A binder for this site on a 2OG-Fe(II) oxygenase from Kyanoviridae has to satisfy two kinds of chemistry at once. The loops of the site are rich in proline and other nonpolar residues, while the neighbouring strands present arginine, histidine, glutamine and tyrosine. The problem is to cover the first group without leaving the second short of hydrogen-bond partners.

The target sequence is: MFSERIFSIGISKFKLNGLDNETLCEQVRYFATNPNNRSYGERDIGLSNPHLKLLTDTILEQSQKITNSILANPNVKVTCFPKRIWGNYNLNGDICIPHVHRDSFLSAVYYPKASEDSRLHFQSPFTDALLSHIPISTSETYDEFNSAYHQIHVETGMLVIFPANLLHFVPPTPGERYSIVYDIGVSHEHV

The starting design, a minibinder of 64 residues, is: MNPRFFVMVGPPPGNRALVILFDKKKHIVVRHTYVQHYPGEPEEEYQERIQEAVEEFERWADAQ

Here is the predicted structure of the unmutated complex.
Amino acid sequence: MFSERIFSIGISKFKLNGLDNETLCEQVRYFATNPNNRSYGERDIGLSNPHLKLLTDTILEQSQKITNSILANPNVKVTCFPKRIWGNYNLNGDICIPHVHRDSFLSAVYYPKASEDSRLHFQSPFTDALLSHIPISTSETYDEFNSAYHQIHVETGMLVIFPANLLHFVPPTPGERYSIVYDIGVSHEHV
Amino acid sequence: MNPRFFVMVGPPPGNRALVILFDKKKHIVVRHTYVQHYPGEPEEEYQERIQEAVEEFERWADAQ
């Protein structure tokens, strides 16, 4: 018997070289310890931060390539831009609760430092279709048919780009983890 | 609660909270549920129903 598989979602993973990870970690720590910093809003580590310029340029280049592969129309110019940039400094046992990034097209996360066993977890957007009458699988050998959840290992120097409305979370993990997060928007204009 | 497990709560898009039970040894989600916020339901009562779901997962974890 052959089953046709329909609909998929993509996560892009990159290993970046040539970035000054020590300086990036210092920037994350500085903003995370500033009592007046609102890292999710108007006060972020920012587009005007010269320490992030190479990282930002790299992320926008890859985001543009991903977007062009999805949203091709010869009568429309599609442009990626960073909406928000912030940092997370996580210590042993810290979590990131399940969430999405509303009003954005892509999310990008760079890890200037990640402890061993650091992971990023995702929930399938098809959970209701998969689980409405069948219990979630607890198998350690998941595939696209039997799992509502997916995880990836993350490591120092890794960039992950994924759809902004894809639910994700970070369970308690030993050690330190630094991340720089981008909400990536898209704009379009007829040409 | 059995330290192998961890309960997480997050607000997915919509009027429902996601409650998950995570197995730290296997690195998988082993249970999940949604707690729907009913129209007109006081926030305090909604939070109590979320806490009830959390405690049910904690009892399940303790039985493992």
């Amino acid at each position: 018997m052959f089953s046709e598989r329909i609909f998929s979602i993509g996560i892009s993973k990159f290993k970046l070289n040539g970035l000054d990870n020590e300086t990036l970690c210092e920037q994350v720590r500085y903003f995370a310890t500033n009592p007046n910093n609102r890292s999710y809003g108007e006060r972020d580590i920012g587009l005007s931060n010269p320490h992030l310029k190479l990282l930002t340029d790299t992320i926008l280049e890859q985001s543009q390539k991903i977007t062009n592969s999805i949203l091709a129309n010869p009568n429309v110019k599609v442009t990626c831009f960073p909406k928000r940039i912030w940092g997370n400094y996580n210590l042993n046992g810290d979590i990131c609760i399940p969430h999405v990034h509303r009003d954005s097209f892509l999310s990008a996360v760079y890890y200037p430092k990640a402890s061993e066993d650091s992971r990023l977890h995702f929930q399938s957007p098809f959970t209701d279709a998969l689980l409405s009458h069948i219990p979630i699988s607890t198998s350690e050998t998941y595939d696209e048919f039997n799992s509502a959840y997916h995880q990836i290992h993350v490591e120092t120097g890794m960039l992950v780009i994924f759809p902004a409305n894809l639910l994700h979370f970070v369970p308690p993990t030993p050690g330190e983890r630094y991340s720089i997060v981008y909400d990536i928007g898209v704009s379009h204009e007829h040409v | 609660m059995n330290p192998r497990f961890f309960v997480m709560v997050g607000p997915p898009p919509g009027n429902r909270a996601l409650v998950i039970l995570f197995d730290k040894k296997k690195h998988i989600v082993v249970r999940h549920t949604y707690v729907q916020h009913y129209p007109g339901e006081p926030e305090e009562e909604y939070q109590e129903r979320i806490q009830e779901a959390v405690e049910e997962f904690e009892r399940w974890a303790d039985a493992q």

The binder meets the target with three strands and the loops between them. Each candidate is made from the working design, meaning the best design found up to that point, and is compared with it. All structures and outcomes described here are computational predictions, and none has been tested experimentally.

## Candidate 1: H27F

Binder H27, on the third strand, lies against target R119 and hydrogen bonds to it, while its backbone bonds to target Q151. For binding to the target, H27F is predicted to be harmful. Phenylalanine preserves the packing and the backbone bond, but its ring has no nitrogen to engage the arginine. The missing hydrogen bond is the likely cost, and H27 stays.

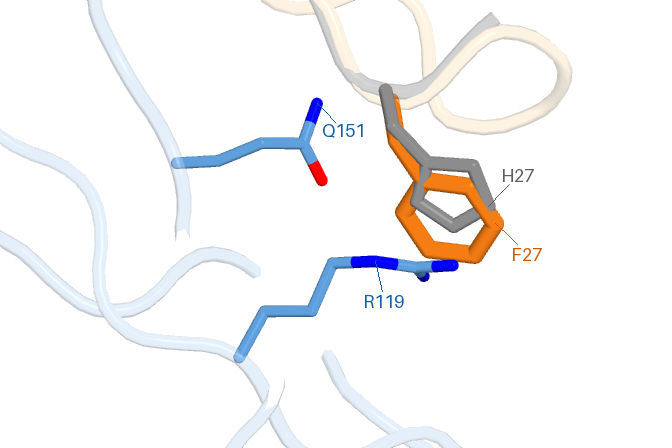
H27F beside target R119 and Q151, with the old side chain in gray, the new one in orange and the target's residues in blue. Here and below, any dashes link polar atoms that lie close in one sampled model; the discussion ignores those that don't recur across predictions.

## Candidate 2: L18A

On the second strand, binder L18 rests against target P98 and L167. As a result of L18A, much of the predicted affinity is lost. The binder can no longer be placed reliably on the target. A methyl group is probably too short to fill the nonpolar space that leucine occupies, and the mutation is discarded.

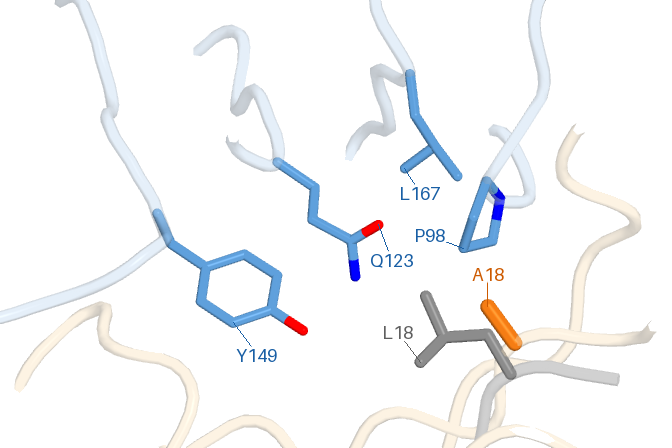
L18A with target P98, Q123, Y149 and L167.

## Candidate 3: F22D

Binder F22, further along the second strand, sets its ring against target H121 and P171. The variant F22D gives a large loss of predicted affinity. No dependable binding arrangement emerges. Aspartate plausibly fails both by removing a broad packing surface and by putting a charge where water has limited access, so F22 is retained.

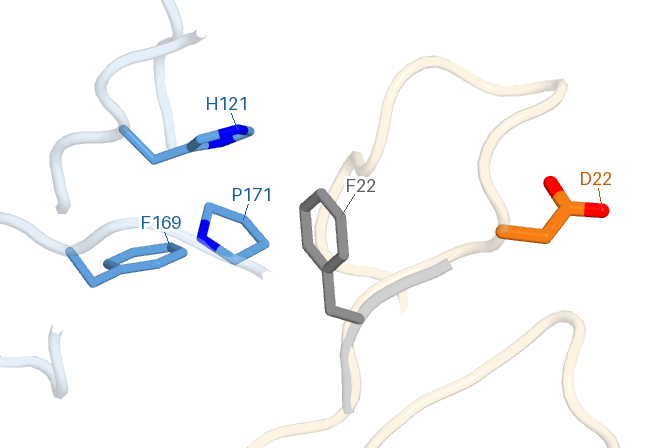
The F22D variant laid onto the earlier design's pose, with target H121, F169 and P171.

## Candidate 4: R16W+I20L

Both positions lie on the binder's second strand, where R16 forms a salt bridge with target D128 and I20 contacts target F169. R16W+I20L is expected to weaken binding. The leucine still reaches F169, whereas the tryptophan finds no stable partner. Loss of the salt bridge is a possible cause, but it cannot be separated from the change of shape at position 20. Neither mutation is kept.

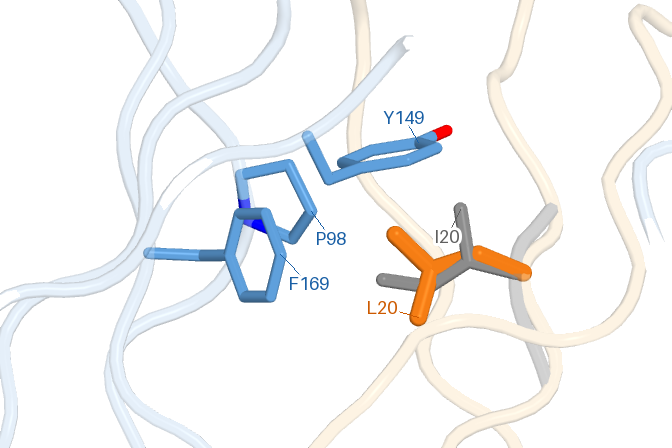
I20L with target P98, Y149 and F169.

## Candidate 5: V29P

Binder V29, on the third strand, touches target Y149 and F169. For binding to the target, V29P is predicted to be beneficial. Proline keeps only the Y149 contact, but binder I20 now also reaches Y149, and binder F22 reaches F169. Its constrained backbone may help the neighbouring strand settle onto these aromatic residues. V29P enters the working design.

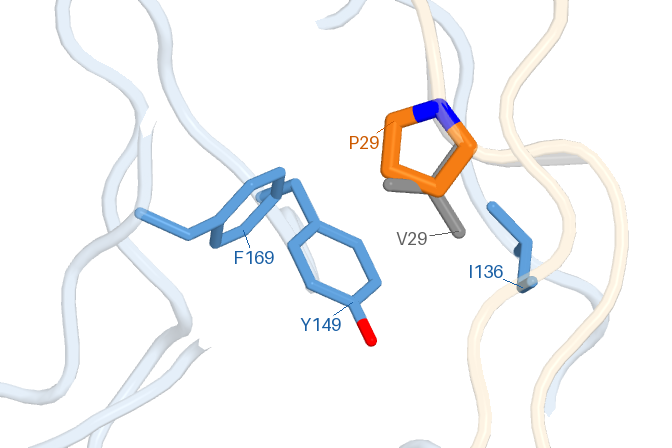
V29P with target I136, Y149 and F169.

## Candidate 6: I28R

In the new working design, third-strand I28 only grazes target T138, S139 and Q151. With I28R, computed affinity toward the target is lost. Yet the arginine lies against target Y142, binder P29 gains target F169, and binder H32 gains target T127. These added contacts do not explain the decline, and I28 remains.

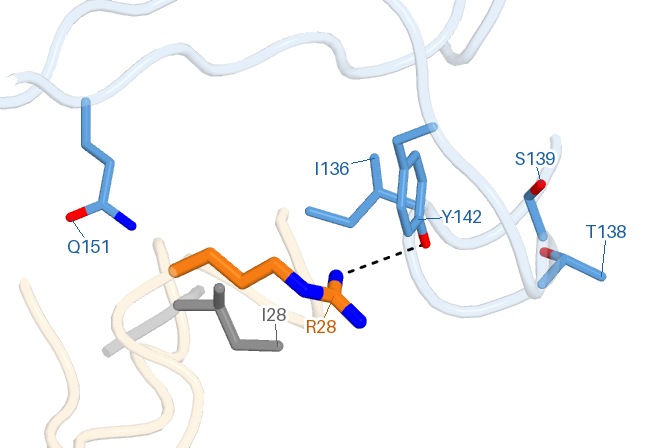
I28R with target I136, T138, S139, Y142 and Q151.

## Candidate 7: K26Q

Binder K26 sits in the loop before the third strand and makes marginal contact with target Q151. The variant K26Q is roughly at parity in predicted affinity. Glutamine is just as peripheral, which suggests that the positive charge here contributes little. The working design keeps its lysine.

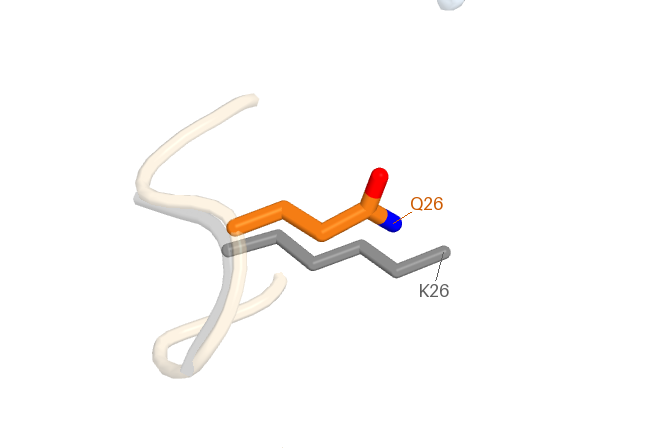
K26Q, with no target residue close enough to be drawn.

## Candidate 8: M8E

From the first strand, binder M8 extends among target I95, P98, F169 and P171. M8E is expected to weaken binding severely. The variant has no well-defined position on the target. Methionine is flexible and nonpolar, and a glutamate in its place would presumably have to shed water among side chains that cannot compensate its charge. M8 is retained.

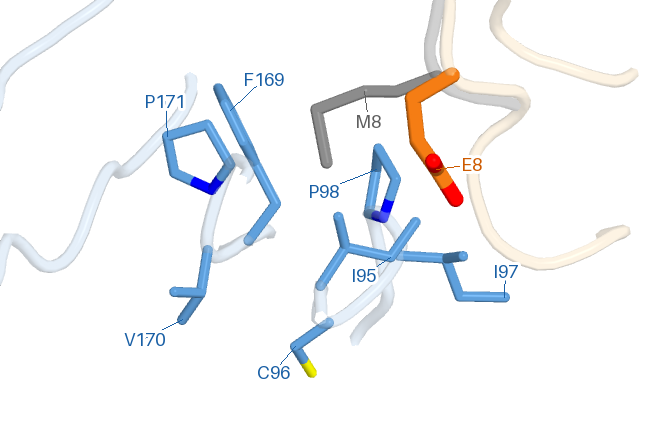
The M8E variant laid onto the earlier design's pose, with target residues including I95, P98, F169 and P171.

## Candidate 9: F6I+F22V

Binder F6, on the first strand, covers target I95 and P172, while binder F22 now covers target H121, F169 and P171. For binding, F6I+F22V is predicted to be very harmful. No trustworthy complex is obtained, and the pair is dropped. Replacing both rings with smaller, branched side chains probably leaves the interface underfilled, although this candidate alone cannot apportion the damage.

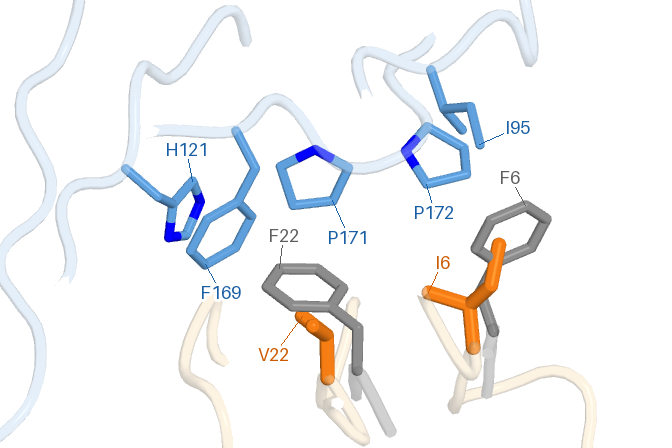
F6I+F22V with target I95, H121, F169, P171 and P172.

## Candidate 10: P11E

Binder P11, in the loop after the first strand, brushes target I97, P98, H99 and R102. As a result of P11E, predicted affinity is gained. The glutamate lies against I97, and its backbone forms a hydrogen bond with the backbone of P98. Proline has no amide hydrogen to donate, so the benefit may come more from removing proline than from adding a charge. P11E is carried forward.

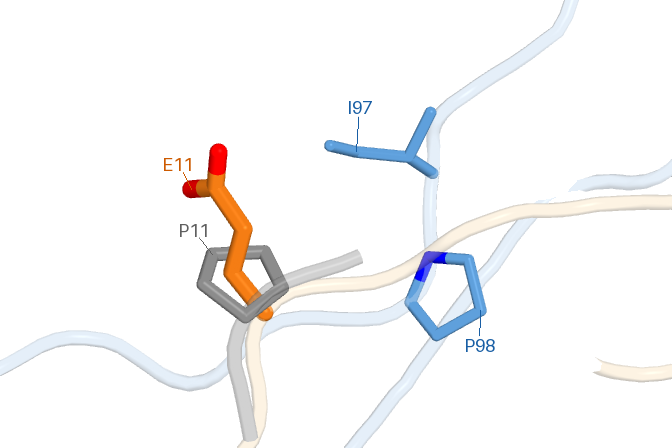
P11E with target I97 and P98.

## Candidate 11: F6Y

The ring of binder F6 still rests on target I95 and P172. The variant F6Y shows approximate parity in computed affinity. Tyrosine makes the same contacts, and its hydroxyl appears neither to find a partner nor to obstruct the fit. F6 stays in the working design.

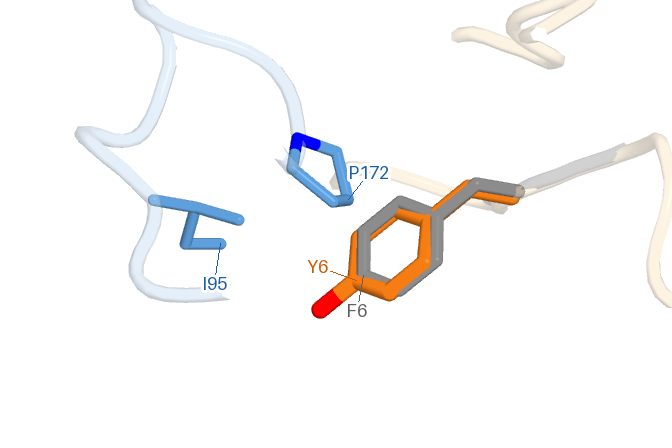
F6Y with target I95 and P172.

## Candidate 12: P13A+F22L

Binder P13 meets target V100 from a loop, and binder F22 spans target H121, F169 and P171. P13A+F22L is expected to weaken binding greatly. The modelled placement becomes unreliable, and neither mutation is adopted. This resembles the earlier candidates that remove the ring at position 22, although the loss of proline at position 13 may also contribute.

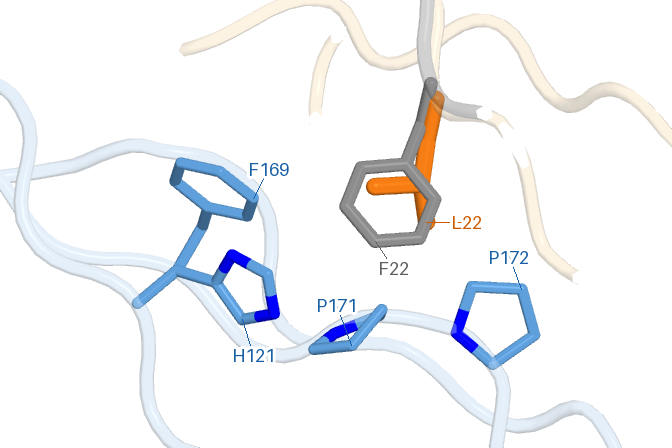
F22L with target H121, F169, P171 and P172.

## Candidate 13: V9Y

Binder V9, on the first strand, lies at the edge of contact with target I97 and P98. For binding to the target, V9Y is modelled as harmful. Tyrosine engages these residues no more closely, and binder E11 loses its packing against I97. The larger ring may disturb the adjoining loop while adding nothing itself, so valine is kept.

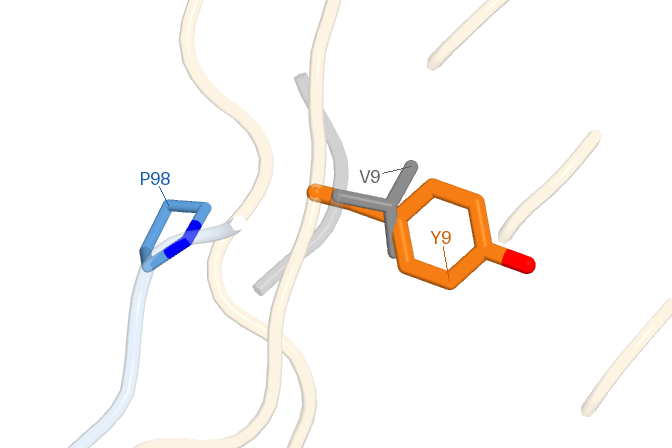
V9Y with target P98.

## Candidate 14: E11V

In the binder's loop, E11 touches target I97 and shares a backbone hydrogen bond with target P98. With E11V, predicted affinity is neither appreciably gained nor lost. Valine gives up the I97 contact but preserves the bond, supporting the inference that the main chain matters most here. The working design is unchanged.

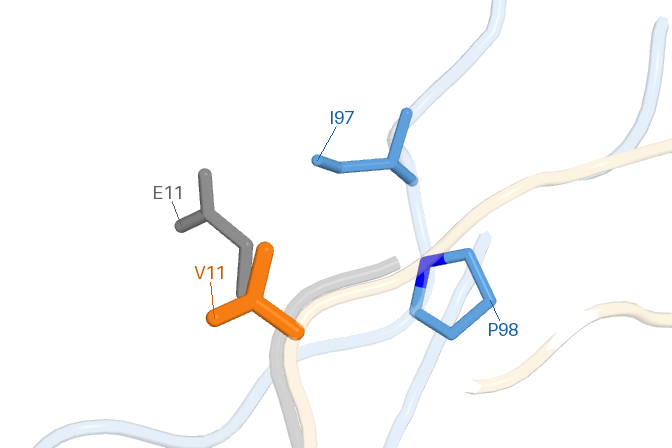
E11V with target I97 and P98.

## Candidate 15: E11M

The same binder glutamate, with its contacts to target I97 and P98, is now replaced by methionine. The variant E11M is close to parity in predicted affinity. Both the packing and the backbone bond persist. The negative charge therefore seems dispensable, but methionine offers no clear advantage and E11 remains.

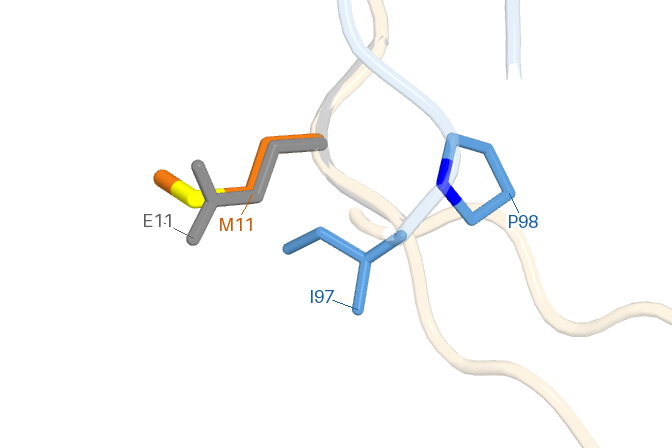
E11M with target I97 and P98.

## Candidate 16: F6V

Binder F6 contacts target I95 and P172 from the first strand. F6V is expected to leave binding about as it is. Valine reaches only P172, and binder M8 loses contact with target I95 and P98, so the contacts alone do not explain this tolerance. The result hints that F22V is the more damaging part of F6I+F22V, though isoleucine is never tested alone at position 6. F6 is retained.

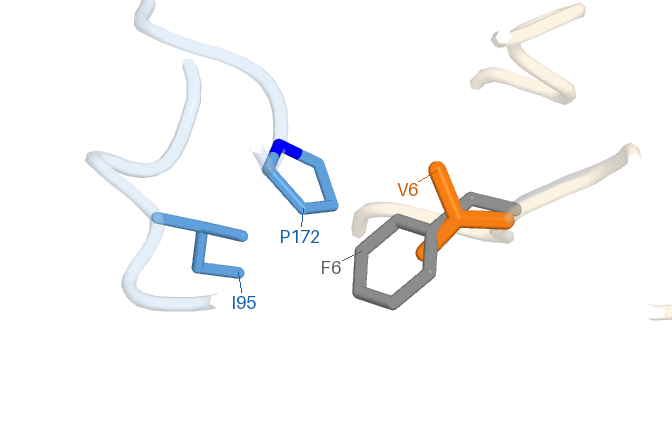
F6V with target I95 and P172.

## Candidate 17: F22Y+K24L

Binder F22 lies against target H121, F169 and P171, while binder K24, in the following loop, has no persistent target contact in the working design. For binding to the target, F22Y+K24L is predicted to be beneficial. Tyrosine preserves the ring's packing and adds a hydrogen bond to H121, and leucine settles against target P172. Either interaction, or both, could account for the gain. The two mutations join the working design together.

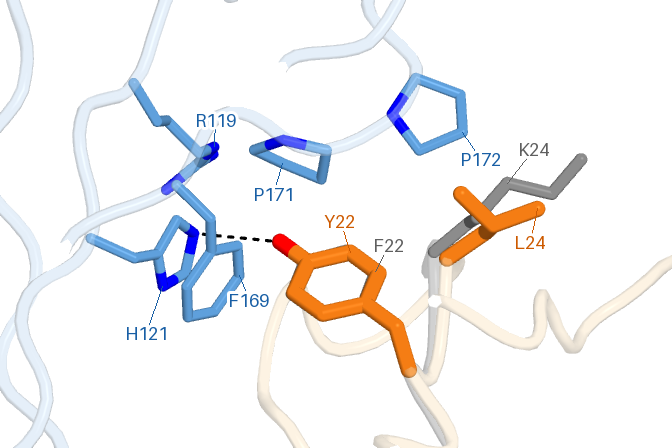
F22Y+K24L with target R119, H121, F169, P171 and P172.

## Candidate 18: Y22R

Binder Y22 hydrogen bonds to target H121 while covering it and target F169 and P171. As a result of Y22R, a great deal of predicted affinity is lost. Arginine keeps a hydrogen bond to H121 and the contacts with F169 and P171, but no longer packs against the histidine. Binder H27 also loses its hydrogen bond to target R119, and new contacts from binder P29 to target I136 and binder H32 to target T127 do not compensate. A hydrogen bond apparently cannot replace the aromatic ring, and a positive charge near R119 may add repulsion. Y22 stays.

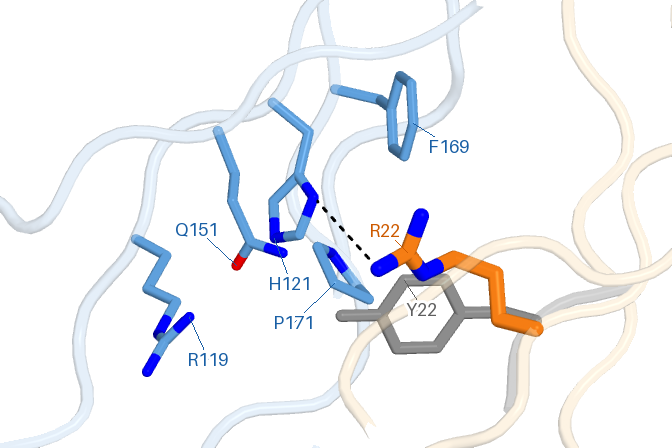
Y22R with target R119, H121, Q151, F169 and P171.

## The resulting design

The best design overall carries P11E+F22Y+K24L+V29P. It is predicted to bind far better than the starting design, and its interface is modelled with confidence.

Its sequence is: MNPRFFVMVGEPPGNRALVILYDLKKHIPVRHTYVQHYPGEPEEEYQERIQEAVEEFERWADAQ

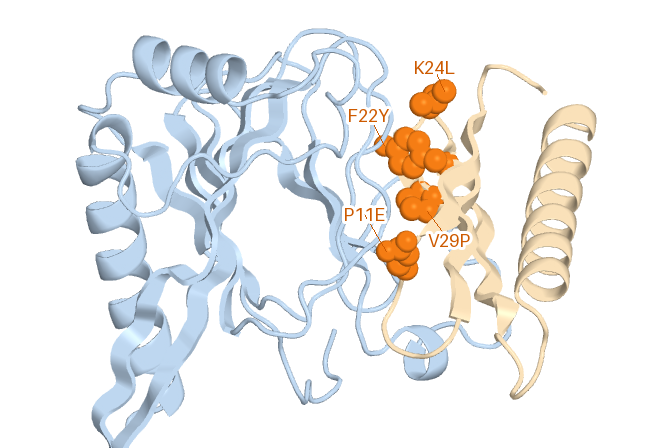
The whole final complex, with the target in pale blue, the binder in pale orange and the side chains that differ from the start as orange spheres.

## What the target wants from a binder

The predictions favor a nonpolar centre in which binder M8, L18 and I20 cover target I95, P98, L167, F169 and P171. Beside it, they favor an aromatic ring at binder position 22. The best combination tried is a tyrosine there, bonded to target H121, together with a leucine at position 24 against target P172.

Around this centre, the predictions favor a hydrogen-bonding side chain such as histidine at binder position 27, facing target R119, and proline at position 29, against target Y149. Position 11 appears to need a backbone able to bond to target P98, which glutamate, valine and methionine supply about equally well. Position 6 accepts phenylalanine, tyrosine or valine, and position 26 accepts lysine or glutamine. Binder H32 and Y34 hydrogen bond to target Y149 and Q123, respectively, but their importance is untested.

The predictions most strongly disfavor a negative charge at binder position 8, truncation of L18 and any candidate lacking the ring at position 22. They also argue against tyrosine at position 9, phenylalanine at 27, arginine at 28 and the pair R16W+I20L.